An arginine, set between a serine and a proline in a loop flanked by helices, is the landmark of this site on the bacterial ribonuclease VapC. Facing it is a helical minibinder of 65 residues. None of the binders here has been made or assayed, so all structures and outcomes are computed.

Target sequence: MIVLDTNVLSEMMRSRPDPRVIGWLNRQALERLWITSVTVFESRFGIERMAAGRRKSEIDAQYHGVVAEDLRGRVLDLDERAAELAASIGARLQSAGRPIQVNDLLIAGMVSARDATLATRNVRHFDDTGIRTVDPWEG

Starting binder: MKKYSEMSDEELVRELKRLFKELKKKIKPENSWLAGKSMRMFDNGEDLMDVFYNVDLAEEAVESA

Here is the predicted structure of the unmutated complex.
């Protein structure tokens, strides 16, 4: 199971995506690719904030094509187990003087609950969380 | 190389339809999402040069698979 963060999902939707990321995605089994409900929130919020017009409509259509058709609705939920793990990770990092943003903490909890790997450009945001990460831009 | 930039919109559409047909013959389940993306972009009326860019990525994926 590989969980894509918001930046990777955004790259899949871009008109001219980075070939390095596309190359990495094509080496993955598509049925193993997931996103989190936090990534759904971040992506939808970003789209909802766009001015009405052609560009918003284009990105909205790509979002639904990727999530519904390509990912077949594979979205991880913030369930009780994920929330408990997020809280445990967050408390440990806060005690160590290394707090992380709440959205990244919730993602870490969901990824940890599934023993998954997170695909992210921001690997350093997760260094102390204990989850496995990969950077699709580094290949 | 820059032949697409010299084509009319009608010529570009004809060429894209040809490329989609050839791509469908070669696509595999694991990389079908790139072909699907390119076709969605075309159907949604997105910039034709952006559509060609994504067709090129899909063709590279098929050749390297």

The binder's second helix lays Trp33 against the target's Met12, Ile22, Leu25 and Leu30, while its third helix runs along the target loop that carries Arg16. Each mutant is built on, and compared with, the best binder so far, called the reference.

If N44L/M49V/Y53V is applied to the starting binder, predicted binding falls steeply. Binder Asn44 and Met49 only graze the target, but Tyr53 rests on target Arg16 and Pro17 and hydrogen-bonds to the Pro17 backbone. Valine has neither the reach nor the hydroxyl for this, a plausible cause, although the mutant cannot be placed reliably on the target.

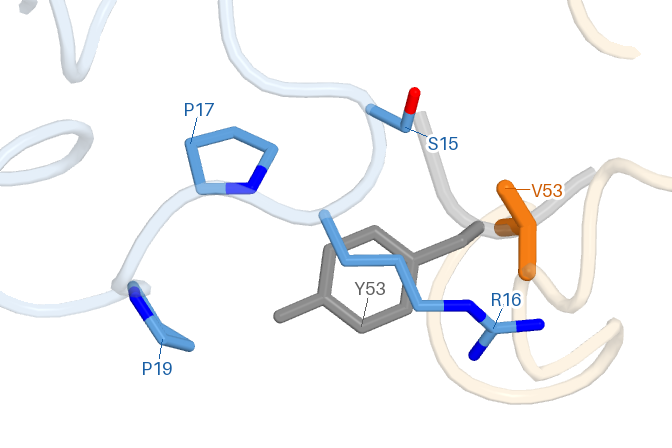
Y53V on the reference pose near target Arg16 and Pro17, with the old side chain gray, the new one orange and target residues blue. In every panel, a dashed line is a polar contact in that particular model; the discussion ignores those that don't recur across predictions.

For W33F/Y53R/N54P, the computed affinity declines sharply, and no dependable complex emerges. Phenylalanine lacks the ring NH with which binder Trp33 can bond to target Asn26, and arginine replaces the tyrosine ring lying on the loop. Proline gives up the bond from binder Asn54 to the target's Ser15 backbone and may distort the helix. Any of these could be responsible.

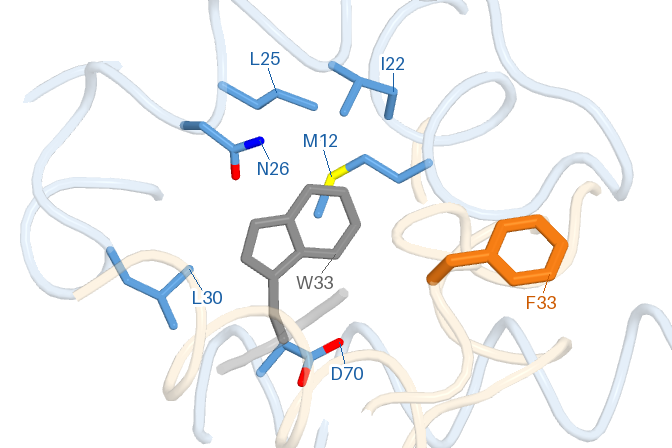
W33F on the reference pose, among target Met12, Ile22, Leu25 and Asn26.

The predicted verdict on L34Y/E46K is a badly impaired binder. Lysine ought to relieve the repulsion between binder Glu46 and target Glu58, so suspicion falls on tyrosine, which may be too bulky where binder Leu34 meets target Ile22. With the pose uncertain, this remains a guess.

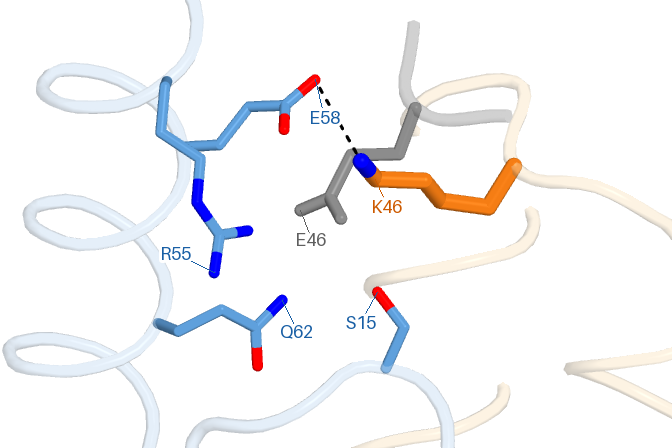
E46K beside target Arg55, Glu58 and Gln62.

M49D/Y53F seems, in the model, to bind far less strongly than the reference, and it finds no convincing position. Phenylalanine keeps the ring of binder Tyr53 but has no hydroxyl to offer the target's Pro17 backbone. Aspartate at binder position 49 is also a poor helix former, so the hydroxyl cannot take all the blame.

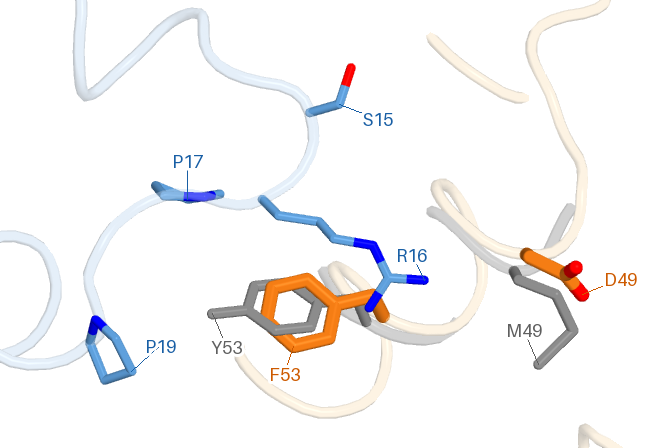
Y53F and M49D on the reference pose, along target Ser15, Arg16 and Pro17.

Introduced into the reference, A35L/E46A/M49L produces a predicted gain in binding. Alanine removes the negative charge beside target Glu58, an appealing but unproven explanation. Binder Leu35 makes no lasting contact, and Leu49 skims target Arg16 as methionine does. Elsewhere, target Asn26 gains hydrogen bonding from binder Asn31 and loses its packing with binder Ala61. This mutant becomes the reference.

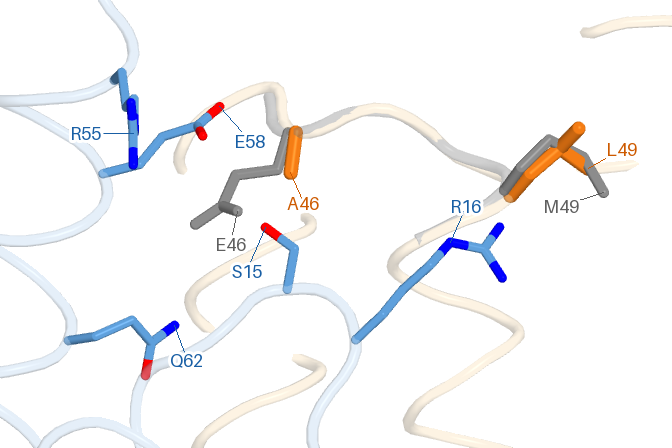
E46A and M49L with target Arg16 and Glu58.

Versus that reference, A46M/L57N is predicted to bind better. Binder Met46 lies against target Glu58, which alanine hardly reaches, and so may restore packing without repulsion. Binder Asn57 keeps the leucine's contact with target Ile22 but releases Pro17. Binder Lys37 now meets that proline and bonds to the target's Met13 backbone. Both substitutions are carried forward.

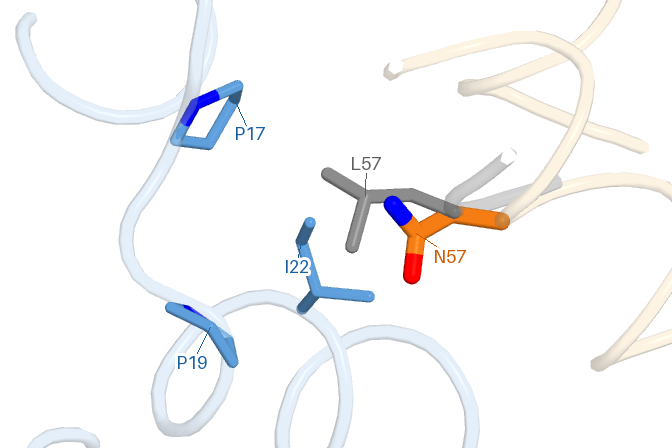
L57N near target Pro17, Pro19 and Ile22.

If N44V/M46A is applied, binding is expected to drop a long way, with no trustworthy pose. Alanine surrenders the packing on target Glu58, yet an earlier reference tolerates it. That points toward binder position 44, near target Ala61 and Gln62, where a β-branched valine may suit the helix poorly.

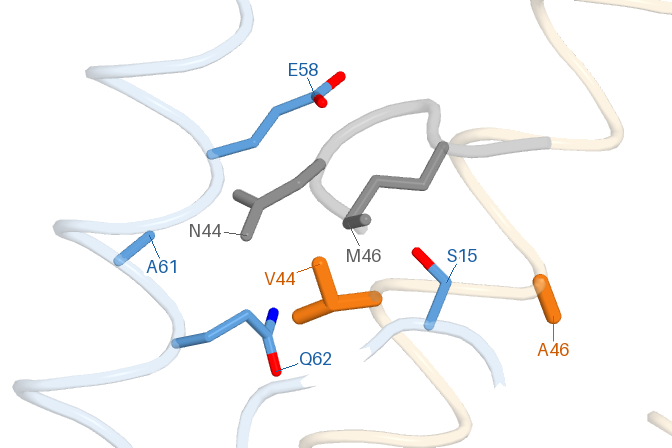
M46A and N44V on the reference pose, facing target Glu58, Ala61 and Gln62.

For D50L/N57R, the modelled affinity declines severely and the binder's placement becomes unclear. Leucine cannot reproduce the salt bridge from binder Asp50 to target Arg16. Arginine, meanwhile, puts a long, charged chain by target Ile22, where the smaller leucine and asparagine both fit.

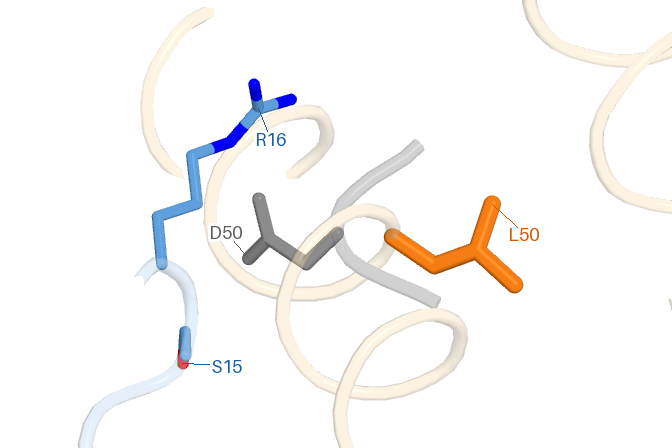
D50L on the reference pose, beside target Ser15 and Arg16.

On K37L/L49K/A61E, the computed verdict is a much weaker binder, without a settled pose. Binder Lys37 hydrogen-bonds to the backbone of target Met12, Met13 and Arg14, where a helix ends and exposed carbonyls should welcome a positive charge. Leucine cannot do this. Binder positions 49 and 61 are peripheral, making them less likely culprits.

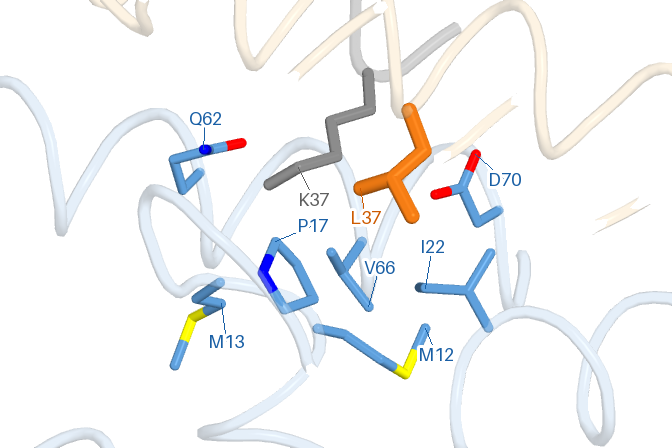
K37L near target Met12, Met13 and Pro17.

L34M/D50E appears, by prediction, to bind much less strongly than the reference. Yet binder Met34 still touches target Ile22, and binder Glu50 retains both the contact with target Ser15 and the salt bridge to Arg16. The contacts do not explain this loss.

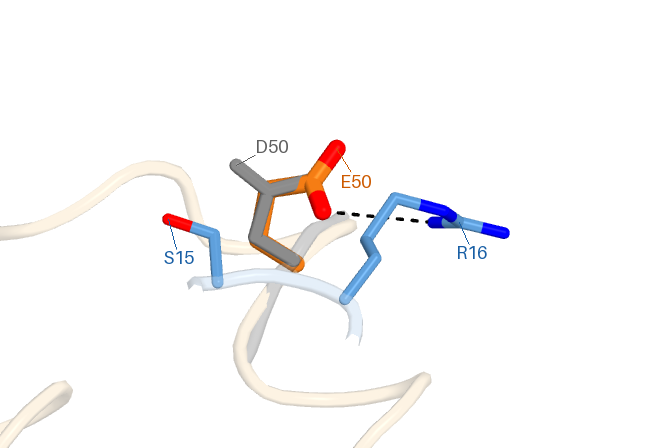
D50E with target Ser15 and Arg16.

Placed in the reference, R40L/M41R/Y53S produces a large predicted loss and no credible complex. Leucine forfeits the salt bridges from binder Arg40 to target Glu69 and Asp70, and serine is too small to cover the loop as tyrosine does. Replacing binder Met41, which leans on target Ser15, also brings positive charge toward an already basic loop.

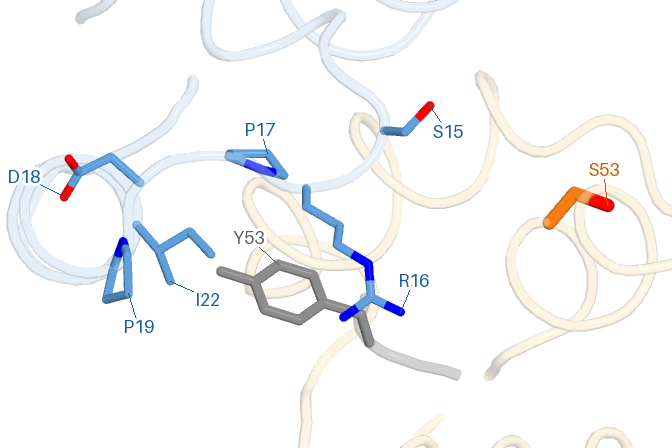
Y53S on the reference pose, near target Arg16, Pro17 and Ile22.

Versus the reference, W33K/M41R is computed to bind far worse, and its position is unresolved. Lysine would substitute a charge for the broad indole of binder Trp33 on the target's hydrophobic patch, probably at a high cost in desolvation. M41R again comes with another substitution, so its share is unknown.

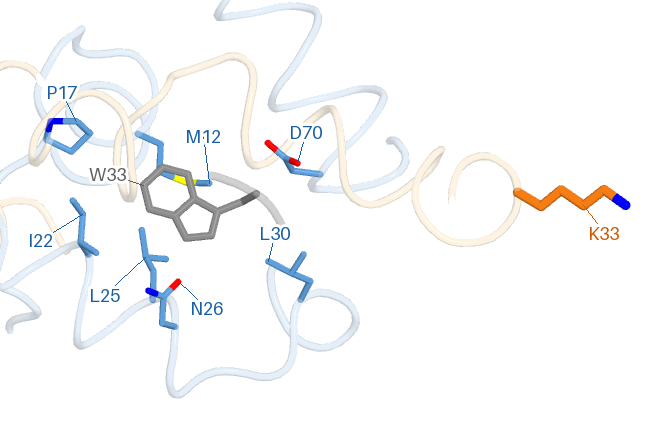
W33K on the reference pose, among target Met12, Ile22, Leu25 and Leu30.

If L19K/E30Q is applied, predicted binding goes up. Binder position 19, in the first helix, has no persistent target contact before or after. Binder Glu30 brushes target Leu30 and Arg72, whereas glutamine brushes target Leu25, Asn26, Gln28 and Leu30. Such light contacts hardly account for the gain. This mutant becomes the reference.

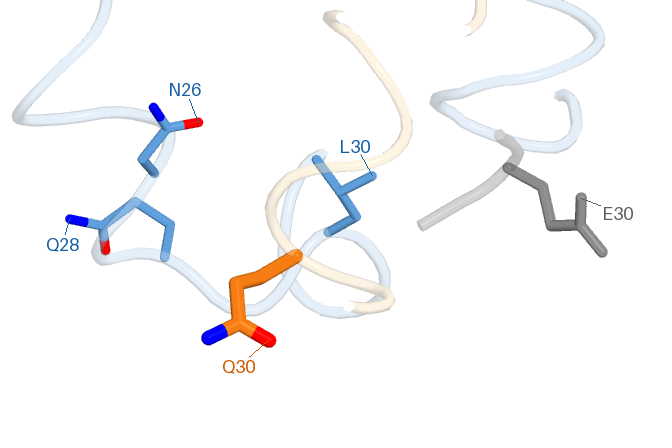
E30Q near target Asn26, Gln28 and Leu30, with the old binder laid onto the new pose.

For N31S/W33L, the expected affinity declines greatly, leaving no reliable pose. Binder Asn31 and Trp33 both hydrogen-bond to target Asn26. Serine may be too short to reach it, while leucine has no side-chain donor and would cover less of the hydrophobic patch.

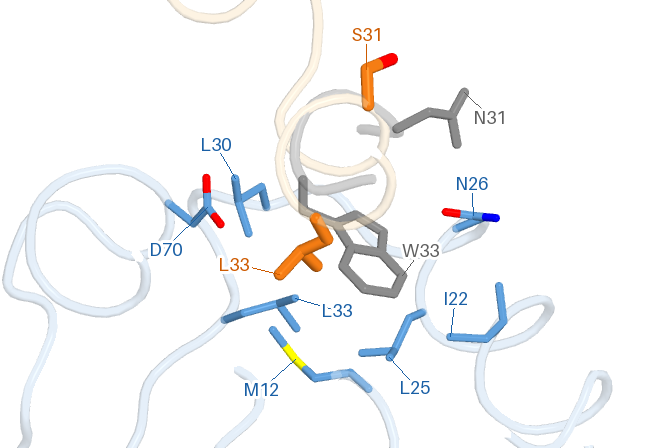
W33L and N31S with target Met12, Ile22, Leu25 and Asn26.

The modelled verdict on K24E/Q30E is an impaired binder. Binder position 24 stays clear of the target, and Glu30 returns to the fringe of target Arg72. Binder Asn31 loses its hydrogen bond to target Asn26, and binder Trp33 trades contact with target Asp70 for Pro17. Added packing on target Ile22 apparently does not compensate. The result fits a preference for glutamine at binder position 30, though no mutant isolates it.

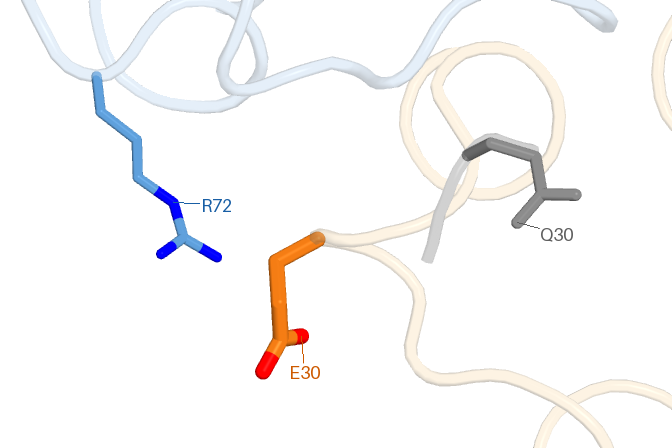
Q30E beside target Arg72, with the old binder laid onto the new pose.

L49D/N54E seems, as computed, to bind far more weakly than the reference. Binder Asp49 only skims target Arg16, forming no salt bridge. Binder Glu54 lies on target Pro17 instead of bonding to the Ser15 backbone, and binder Lys37 and Tyr53 lose their bonds to the backbone of target Met13 and Pro17, respectively. New contacts with target Asn26 and Gln62 appear to be a poor exchange for that hold on the loop.

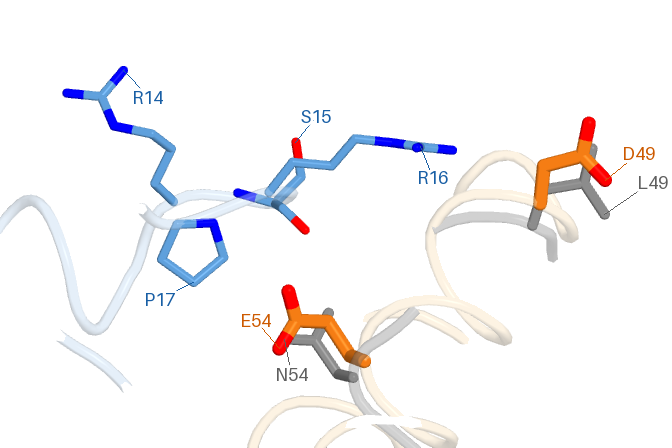
N54E and L49D along target Ser15, Arg16 and Pro17.

Introduced into the reference, Q30N/K37L/D50Y produces a heavy loss in predicted binding, and no clear pose. It removes both the ammonium group that binder Lys37 offers the target backbone and the carboxylate that binder Asp50 offers target Arg16. These probably matter more than shortening the binder's lightly engaged Gln30.

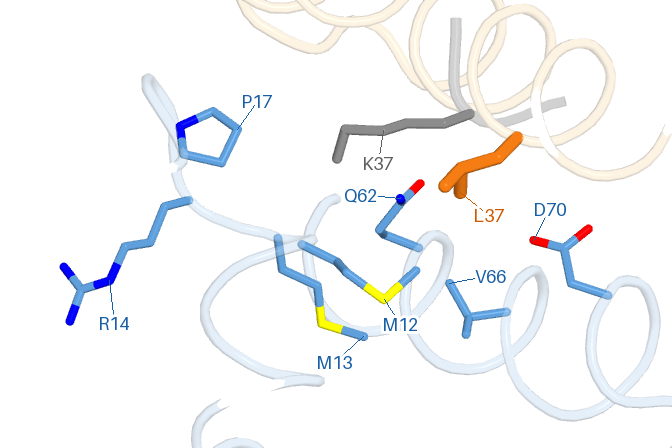
K37L facing target Met12, Met13 and Arg14.

The best design overall is therefore the reference established by L19K/E30Q. It differs from the start by L19K/E30Q/A35L/E46M/M49L/L57N, is predicted to bind far better, and has a confidently modelled interface.

Final binder: MKKYSEMSDEELVRELKRKFKELKKKIKPQNSWLLGKSMRMFDNGMDLLDVFYNVDNAEEAVESA

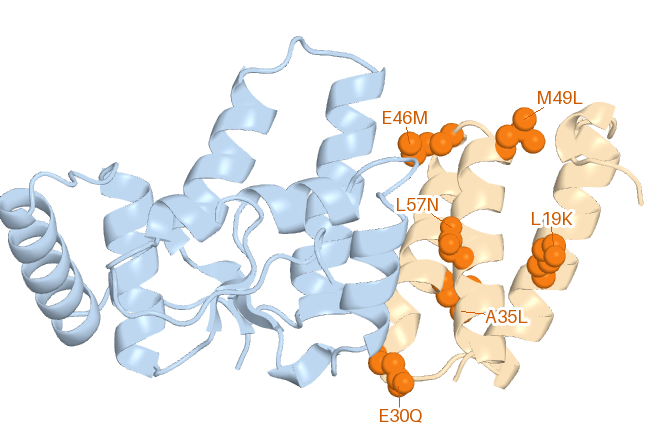
The final complex, with the target pale blue, the binder pale orange and side chains that differ from the start as orange spheres.

The predictions favor a binder that keeps its central contacts and varies at the edges, though every substitution here comes in combination with others. On the binder's second helix, they favor tryptophan at 33 for the hydrophobic patch, asparagine at 31 for target Asn26, lysine at 37 for the exposed backbone, arginine at 40 for target Glu69 and Asp70, and methionine at 41 against target Ser15. On the third, they favor aspartate at 50 for target Arg16, with tyrosine at 53 and asparagine at 54 bonding to the loop backbone. At the margins, an uncharged methionine at binder position 46 suits target Glu58, and asparagine at 57 suffices against target Ile22. They argue against shrinking the aromatic residues, replacing the central charged residues with hydrophobic ones, and adding acids at binder positions 49 or 54 merely because a target arginine is nearby.